# Residue replacements in a nanobody against restriction endonuclease subunit S

The target, bacterial restriction endonuclease subunit S (possibly one domain of it): MVVPEGWEVVRLGDKAEIYRGGSPRPINLFLTTKSDGINWIKIGDVSPKSKFITSTQERIIPEGALYSRFVYQGDFILSNSMSFGRAYILKIDGCIHDGWLTIQKYNECFDTDFLYYTLHSKNILLQY

The starting nanobody, numbered sequentially along its chain: EVQLQESGGGLVQAGGSLRLSCAASGSVPSIRVMGWYRQAPGKQREVVAVITSRKKAFYVDSVKGRFTISRDNAKNTVYLQMNSLKPEDTAVYYCNVAVQVGFIRVEWGKGTLVTVSS

Structure prediction before any mutation:
Amino acid sequence: MVVPEGWEVVRLGDKAEIYRGGSPRPINLFLTTKSDGINWIKIGDVSPKSKFITSTQERIIPEGALYSRFVYQGDFILSNSMSFGRAYILKIDGCIHDGWLTIQKYNECFDTDFLYYTLHSKNILLQY
Amino acid sequence: EVQLQESGGGLVQAGGSLRLSCAASGSVPSIRVMGWYRQAPGKQREVVAVITSRKKAFYVDSVKGRFTISRDNAKNTVYLQMNSLKPEDTAVYYCNVAVQVGFIRVEWGKGTLVTVSS
């Protein structure tokens, strides 16, 4: 791999678990307002300046966890539709659709705030 | 391929308890989510509970507080402890597992009958 000038390679695959999200299909059949719902995490659930995700507008029925990626408080998620990747730290548990990536079980190698600012540094390449 | 074996079903009086178990065997990929579903006569199959690999459990409201899902990751086995059983809980209970082999695939068991008499 050729690394452009001013860029650094960060190898996450040996130091954390990285997964893509998944969507139950069709999503409308899984949406619920019931108290037994699982948080359904969308990009619209993020405050424009927040580093955290604390709540969701929508939930899915428990069956949806079979067809999605479950994520936990303290995990990172980042949009895979943006090459620069805005990362967020979860304050809730939930499921993420296939437009997200998640970084899990990183704390043996990275302080949470250190990883957050590293992921938002310009000229960082993530290697999975 | 994954093979699922349920056990623990039977006849029980209202107010009683049963414990269901379901073991996954064969060529078992890493199991991400395990769950229990049920189907009563003349009704659609419904989820009862699911449990994640880090043991976060979710229940439908109708069983919350009465049923407990648990799993043994080393044995690829999921359990459903059913307490305070009601006649409305009468159904065939199916376990399922979500595995990832490039894609998410859900595998289903053959079911075990639970009958709750009044």

All structures and effects on binding were computed, and none was measured by experiment.

Step 1. Arg32→Lys/Gln100→Phe replaced the nanobody's CDR1 arginine, which lay near the like charge of target Arg69, and a CDR3 glutamine hydrogen-bonded to Arg69. The variant was predicted to bind less strongly than the starting design, our baseline. Lys32 hydrogen-bonded to target Tyr19, but Phe100 only grazed Arg69. Losing the glutamine's bond may have mattered, though the replacements were not separated.

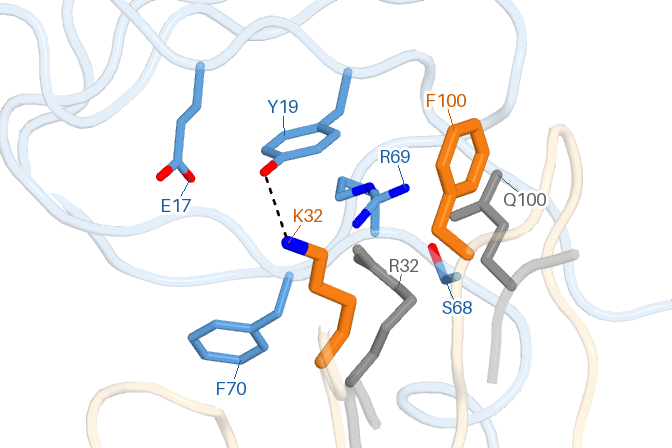
Arg32→Lys/Gln100→Phe near target Tyr19 and Arg69, with old side chains gray, new ones orange and target residues blue. These views use one predicted model apiece and draw its polar contacts as dashes; a bond that most other predictions lack is treated as absent in the text.

Step 2. Gln100→Leu exchanged the amide bonded to target Arg69 for a hydrocarbon. Versus the baseline, predicted binding was far worse. No reliable complex emerged, suggesting that Arg69 needs a hydrogen-bond acceptor here, which leucine cannot supply.

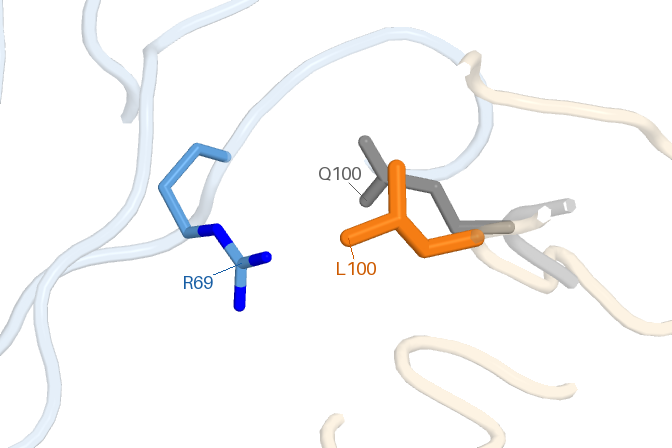
Gln100→Leu beside target Arg69.

Step 3. Ser53→Ala/Gln100→Leu repeated that replacement and trimmed a CDR2 serine at the fringe of target Tyr72. Put simply, the pair was expected to make the nanobody stick far less tightly. Its position was again uncertain, and Leu100 alone could account for that.

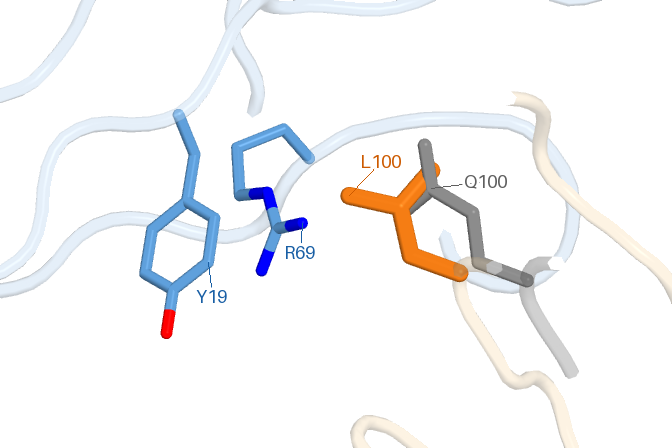
Gln100→Leu with target Tyr19 and Arg69.

Step 4. Ile104→Ala shortened a CDR3 side chain that rested against target Tyr67 and Ser68. The variant was predicted to bind far more strongly and became the baseline. Ala104 hardly reached Tyr67, but the nanobody's Arg32 gained a hydrogen bond to the backbone of target Leu66. Perhaps the bulky isoleucine had kept the surrounding loops from settling.

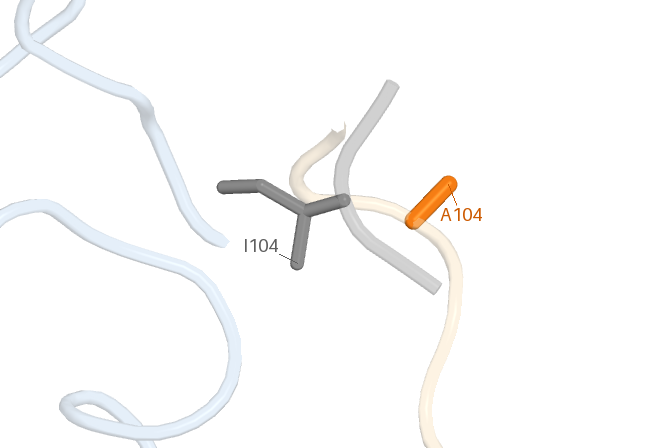
Ile104→Ala, with the old binder laid onto the new pose and no target residue near enough to draw.

Step 5. Val33→Ile enlarged a CDR1 residue lying against target Ala65 and Leu66. Versus the baseline, it bound about equally well in the model and was not kept. Ile33 had the same partners, so the extra carbon apparently fitted without adding much.

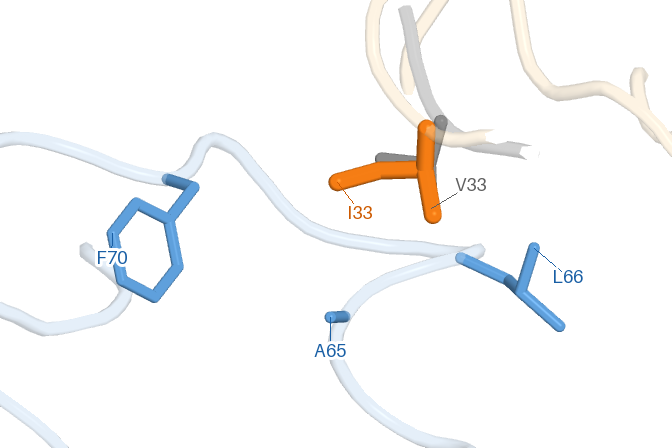
Val33→Ile among target Ala65, Leu66 and Phe70.

Step 6. Val33→Ile/Val106→Asn combined that enlargement with a polar replacement for the CDR3 valine touching target Tyr67. The nanobody was expected to stick much as before, and the baseline stayed. The pose shifted: Ile33 moved to target Phe70, and Asn106 bonded to the target's Leu66 backbone. The nanobody's Arg32 traded backbone bonds at target Leu66 and Ser68 for others at Phe70 and Tyr72, so gains and losses may have cancelled.

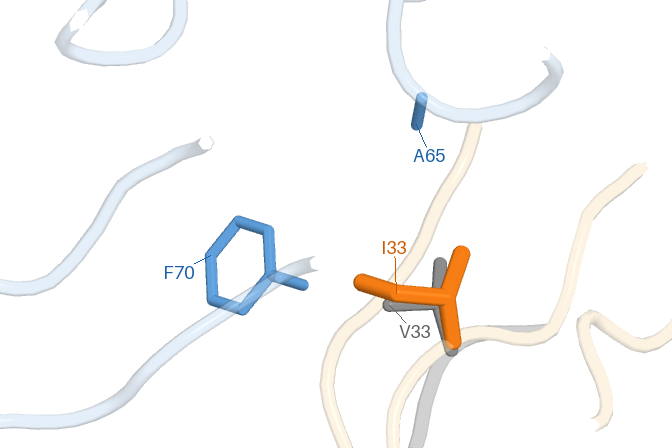
Val33→Ile near target Ala65 and Phe70, with the old binder laid onto the new pose.

Step 7. Thr52→Ser/Phe103→Val altered a CDR2 threonine that touched target Phe70 and hydrogen-bonded to Tyr72, and a CDR3 ring spanning target Gly21, Gly22 and Tyr67 through Arg69. Predicted binding was weaker than the baseline's. Ser52 preserved the threonine's interactions, whereas Val103 made no lasting contact. The vacated patch was the likelier cause, though neither replacement was tested alone.

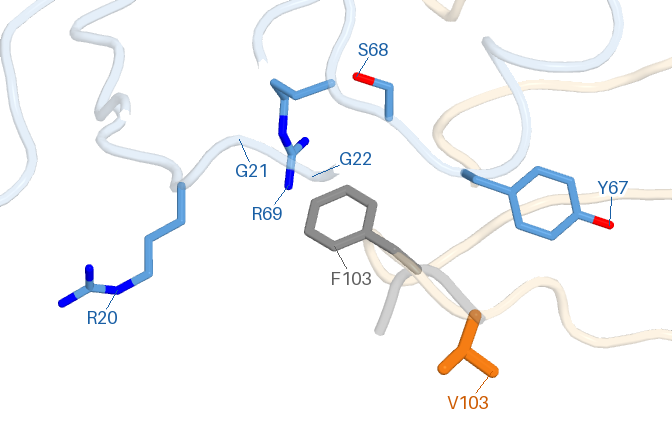
Phe103→Val beside target Gly21, Gly22, Tyr67, Ser68 and Arg69.

Step 8. Phe58→Asn replaced the CDR2 ring nestled against target Ile38, Pro62 and Phe70. Versus the baseline, computed binding was far worse. The variant could not be placed with confidence, probably because a small polar amide suits this hydrophobic cluster poorly.

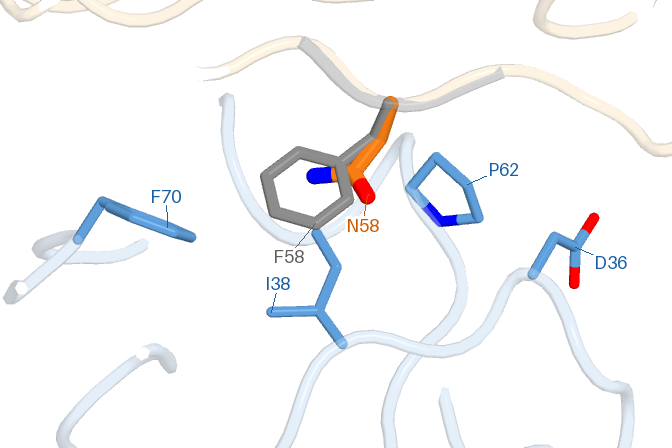
Phe58→Asn near target Ile38, Pro62 and Phe70, with the variant laid onto the earlier design's pose.

Step 9. Arg32→Tyr/Phe58→Ile changed that ring again, along with the arginine bonded to the backbone of target Ala65, Leu66 and Ser68. The nanobody was predicted to stick about as tightly as before, so the baseline stood. Tyr32 leaned on target Arg69 and bonded to the Phe70 backbone. Ile58 retained the ring's partners, suggesting that hydrophobic bulk mattered there more than aromaticity.

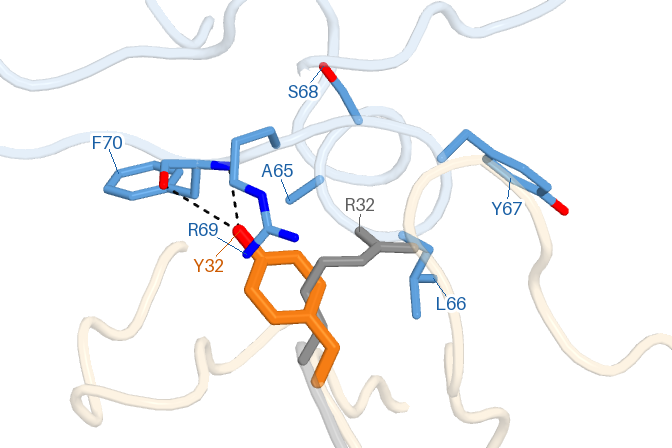
Arg32→Tyr along target Ala65 through Phe70.

Step 10. Ser53→Asp/Val101→Leu changed the serine skirting target Tyr72 and a CDR3 valine with no consistent partner. The variant was predicted to bind more strongly and became the baseline. Asp53 hydrogen-bonded to target Tyr72 and Leu101 reached target Tyr19, although framework Tyr37 let go of target Glu63. Either new contact, or both, could explain the gain.

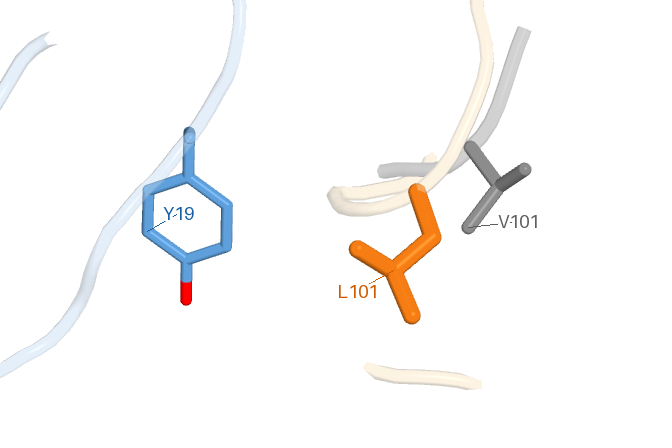
Val101→Leu beside target Tyr19.

Step 11. Arg32→Tyr, now alone, replaced the arginine bonded to the backbone of target Leu66 and Ser68. Versus the new baseline, modelled binding was worse. Tyr32 again bonded to the target's Phe70 backbone, but the nanobody's Lys56 and Leu101 lost their contacts with target Tyr72 and Tyr19, respectively. Those contacts dated from step 10, which might explain why tyrosine was tolerated in step 9, although Ile58 could also have compensated then.

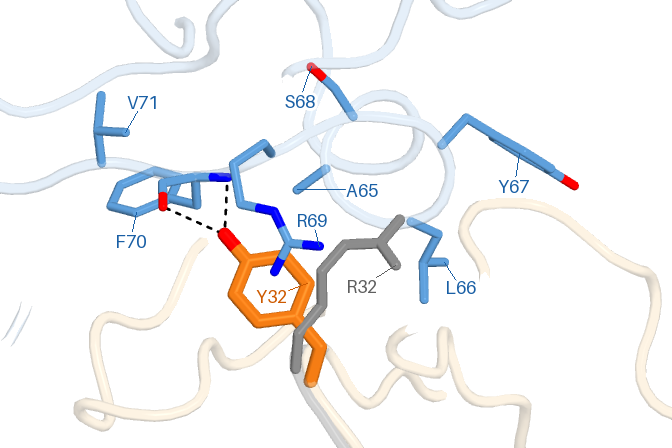
Arg32→Tyr along target Ala65 through Val71.

Step 12. Arg32→Ile put a branched hydrocarbon in place of the same backbone-bonding arginine. The nanobody was expected to stick less tightly. Ile32 touched target Arg69, but the arginine's hydrogen bonds were gone, as were those between the nanobody's Gln100 and Arg69. These bonds apparently outweighed any relief from charge repulsion.

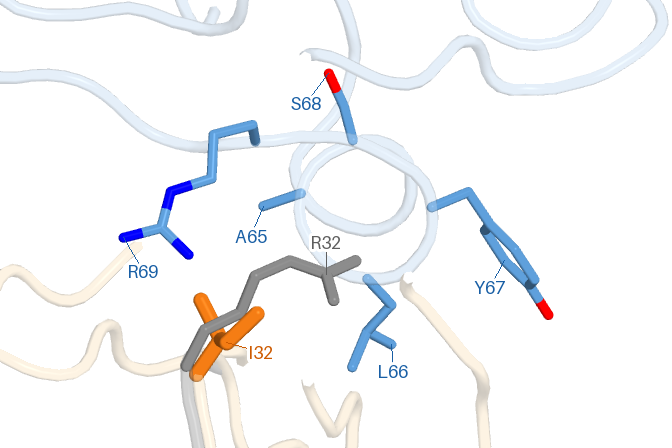
Arg32→Ile beside target Leu66, Ser68 and Arg69.

Step 13. Arg54→Trp replaced a CDR2 arginine that formed a salt bridge with target Asp75, lay against Tyr72 and made a backbone hydrogen bond with it. The variant was predicted to bind far less strongly than the baseline. Trp54 kept the Tyr72 interactions and reached target Lys105, but the salt bridge vanished. Added surface seemed a poor substitute for that charge pair.

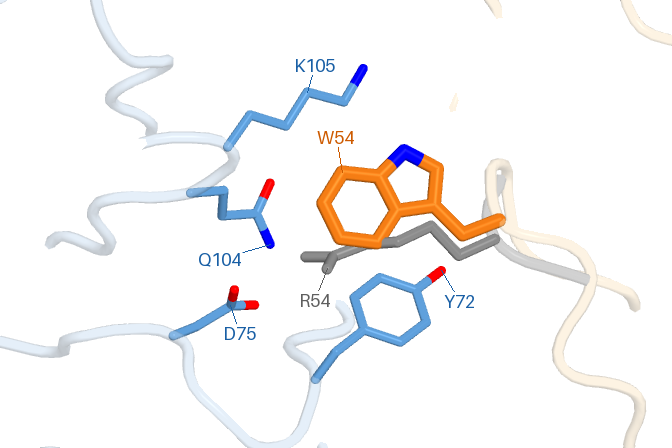
Arg54→Trp among target Tyr72, Asp75, Gln104 and Lys105.

Step 14. Arg54→Ile/Gln100→Arg changed both the partner of target Asp75 and the glutamine that touched target Tyr19 and bonded to Arg69. Versus the baseline, predicted binding was far worse. No dependable pose was found. Either replacement could have been responsible, since Ile54 cannot form a salt bridge and Arg100 would bring positive charge toward Arg69.

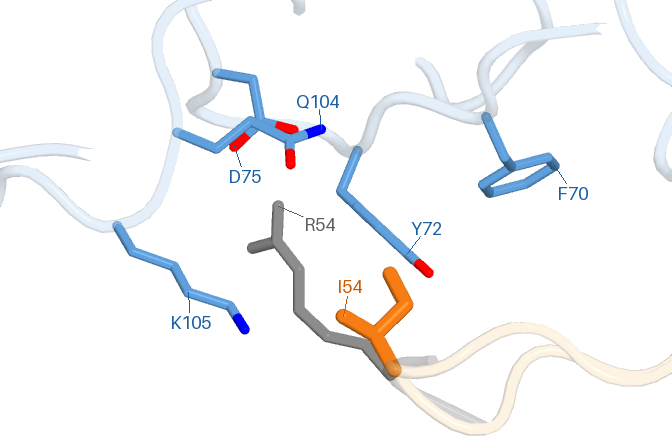
Arg54→Ile near target Tyr72 and Asp75, with the variant laid onto the earlier design's pose.

Step 15. Gly35→Pro/Phe103→Leu replaced a CDR1 glycine just short of target Leu66 and the ring covering target Gly21, Gly22, Tyr67 and Ser68. The nanobody was expected to stick much as before, and the pair was not adopted. Both new side chains settled against Leu66, while the nanobody's Leu101 met target Tyr67 and Ser68 and its Gly102 made a backbone bond with Leu66. This rearrangement may have offset the loss of the ring.

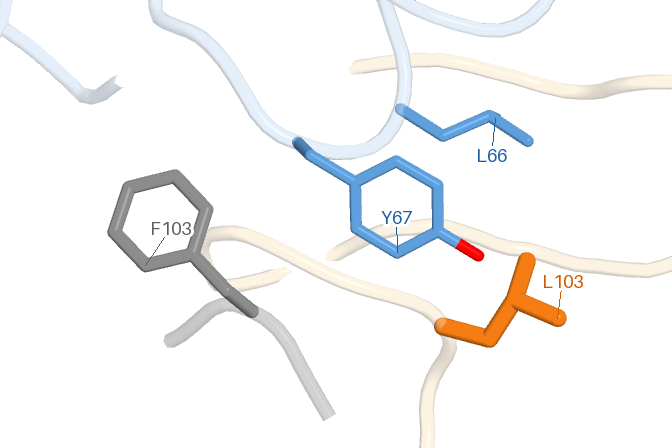
Phe103→Leu near target Leu66 and Tyr67, with the old binder laid onto the new pose.

The best design was that of step 10, carrying Ser53→Asp/Val101→Leu/Ile104→Ala. It had a confidently modelled interface and was predicted to bind far better than the starting nanobody.

Final sequence: EVQLQESGGGLVQAGGSLRLSCAASGSVPSIRVMGWYRQAPGKQREVVAVITDRKKAFYVDSVKGRFTISRDNAKNTVYLQMNSLKPEDTAVYYCNVAVQLGFARVEWGKGTLVTVSS

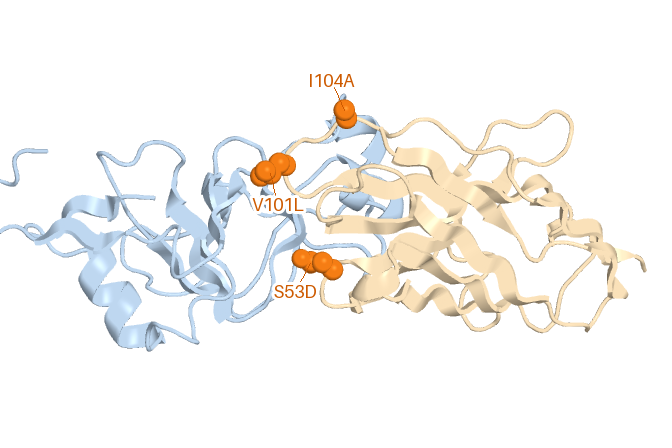
The final complex, with the target pale blue, the binder pale orange and side chains that differ from the start as orange spheres.

For this target, the predictions favored a nanobody with a bulky hydrophobe, phenylalanine or perhaps isoleucine, at position 58 against target Ile38, Pro62 and Phe70, and valine or isoleucine at 33 beside target Ala65 and Leu66. Among polar contacts, they favored the nanobody's Arg54 opposite target Asp75, Gln100 at target Arg69, and Arg32 along the target backbone at Leu66 and Ser68. Asp53 and Leu101, reaching target Tyr72 and Tyr19, helped as a pair.

In CDR3, the models preferred a small alanine at 104 to isoleucine, despite its lesser contact. Phe103 covered the patch around target Gly21 and Tyr67, although a variant with leucine there held level in a rearranged loop. The predictions argued against a small polar residue at 58, losing the positive charge at 54, a hydrophobe at 100, and tyrosine or isoleucine at 32 in the final design.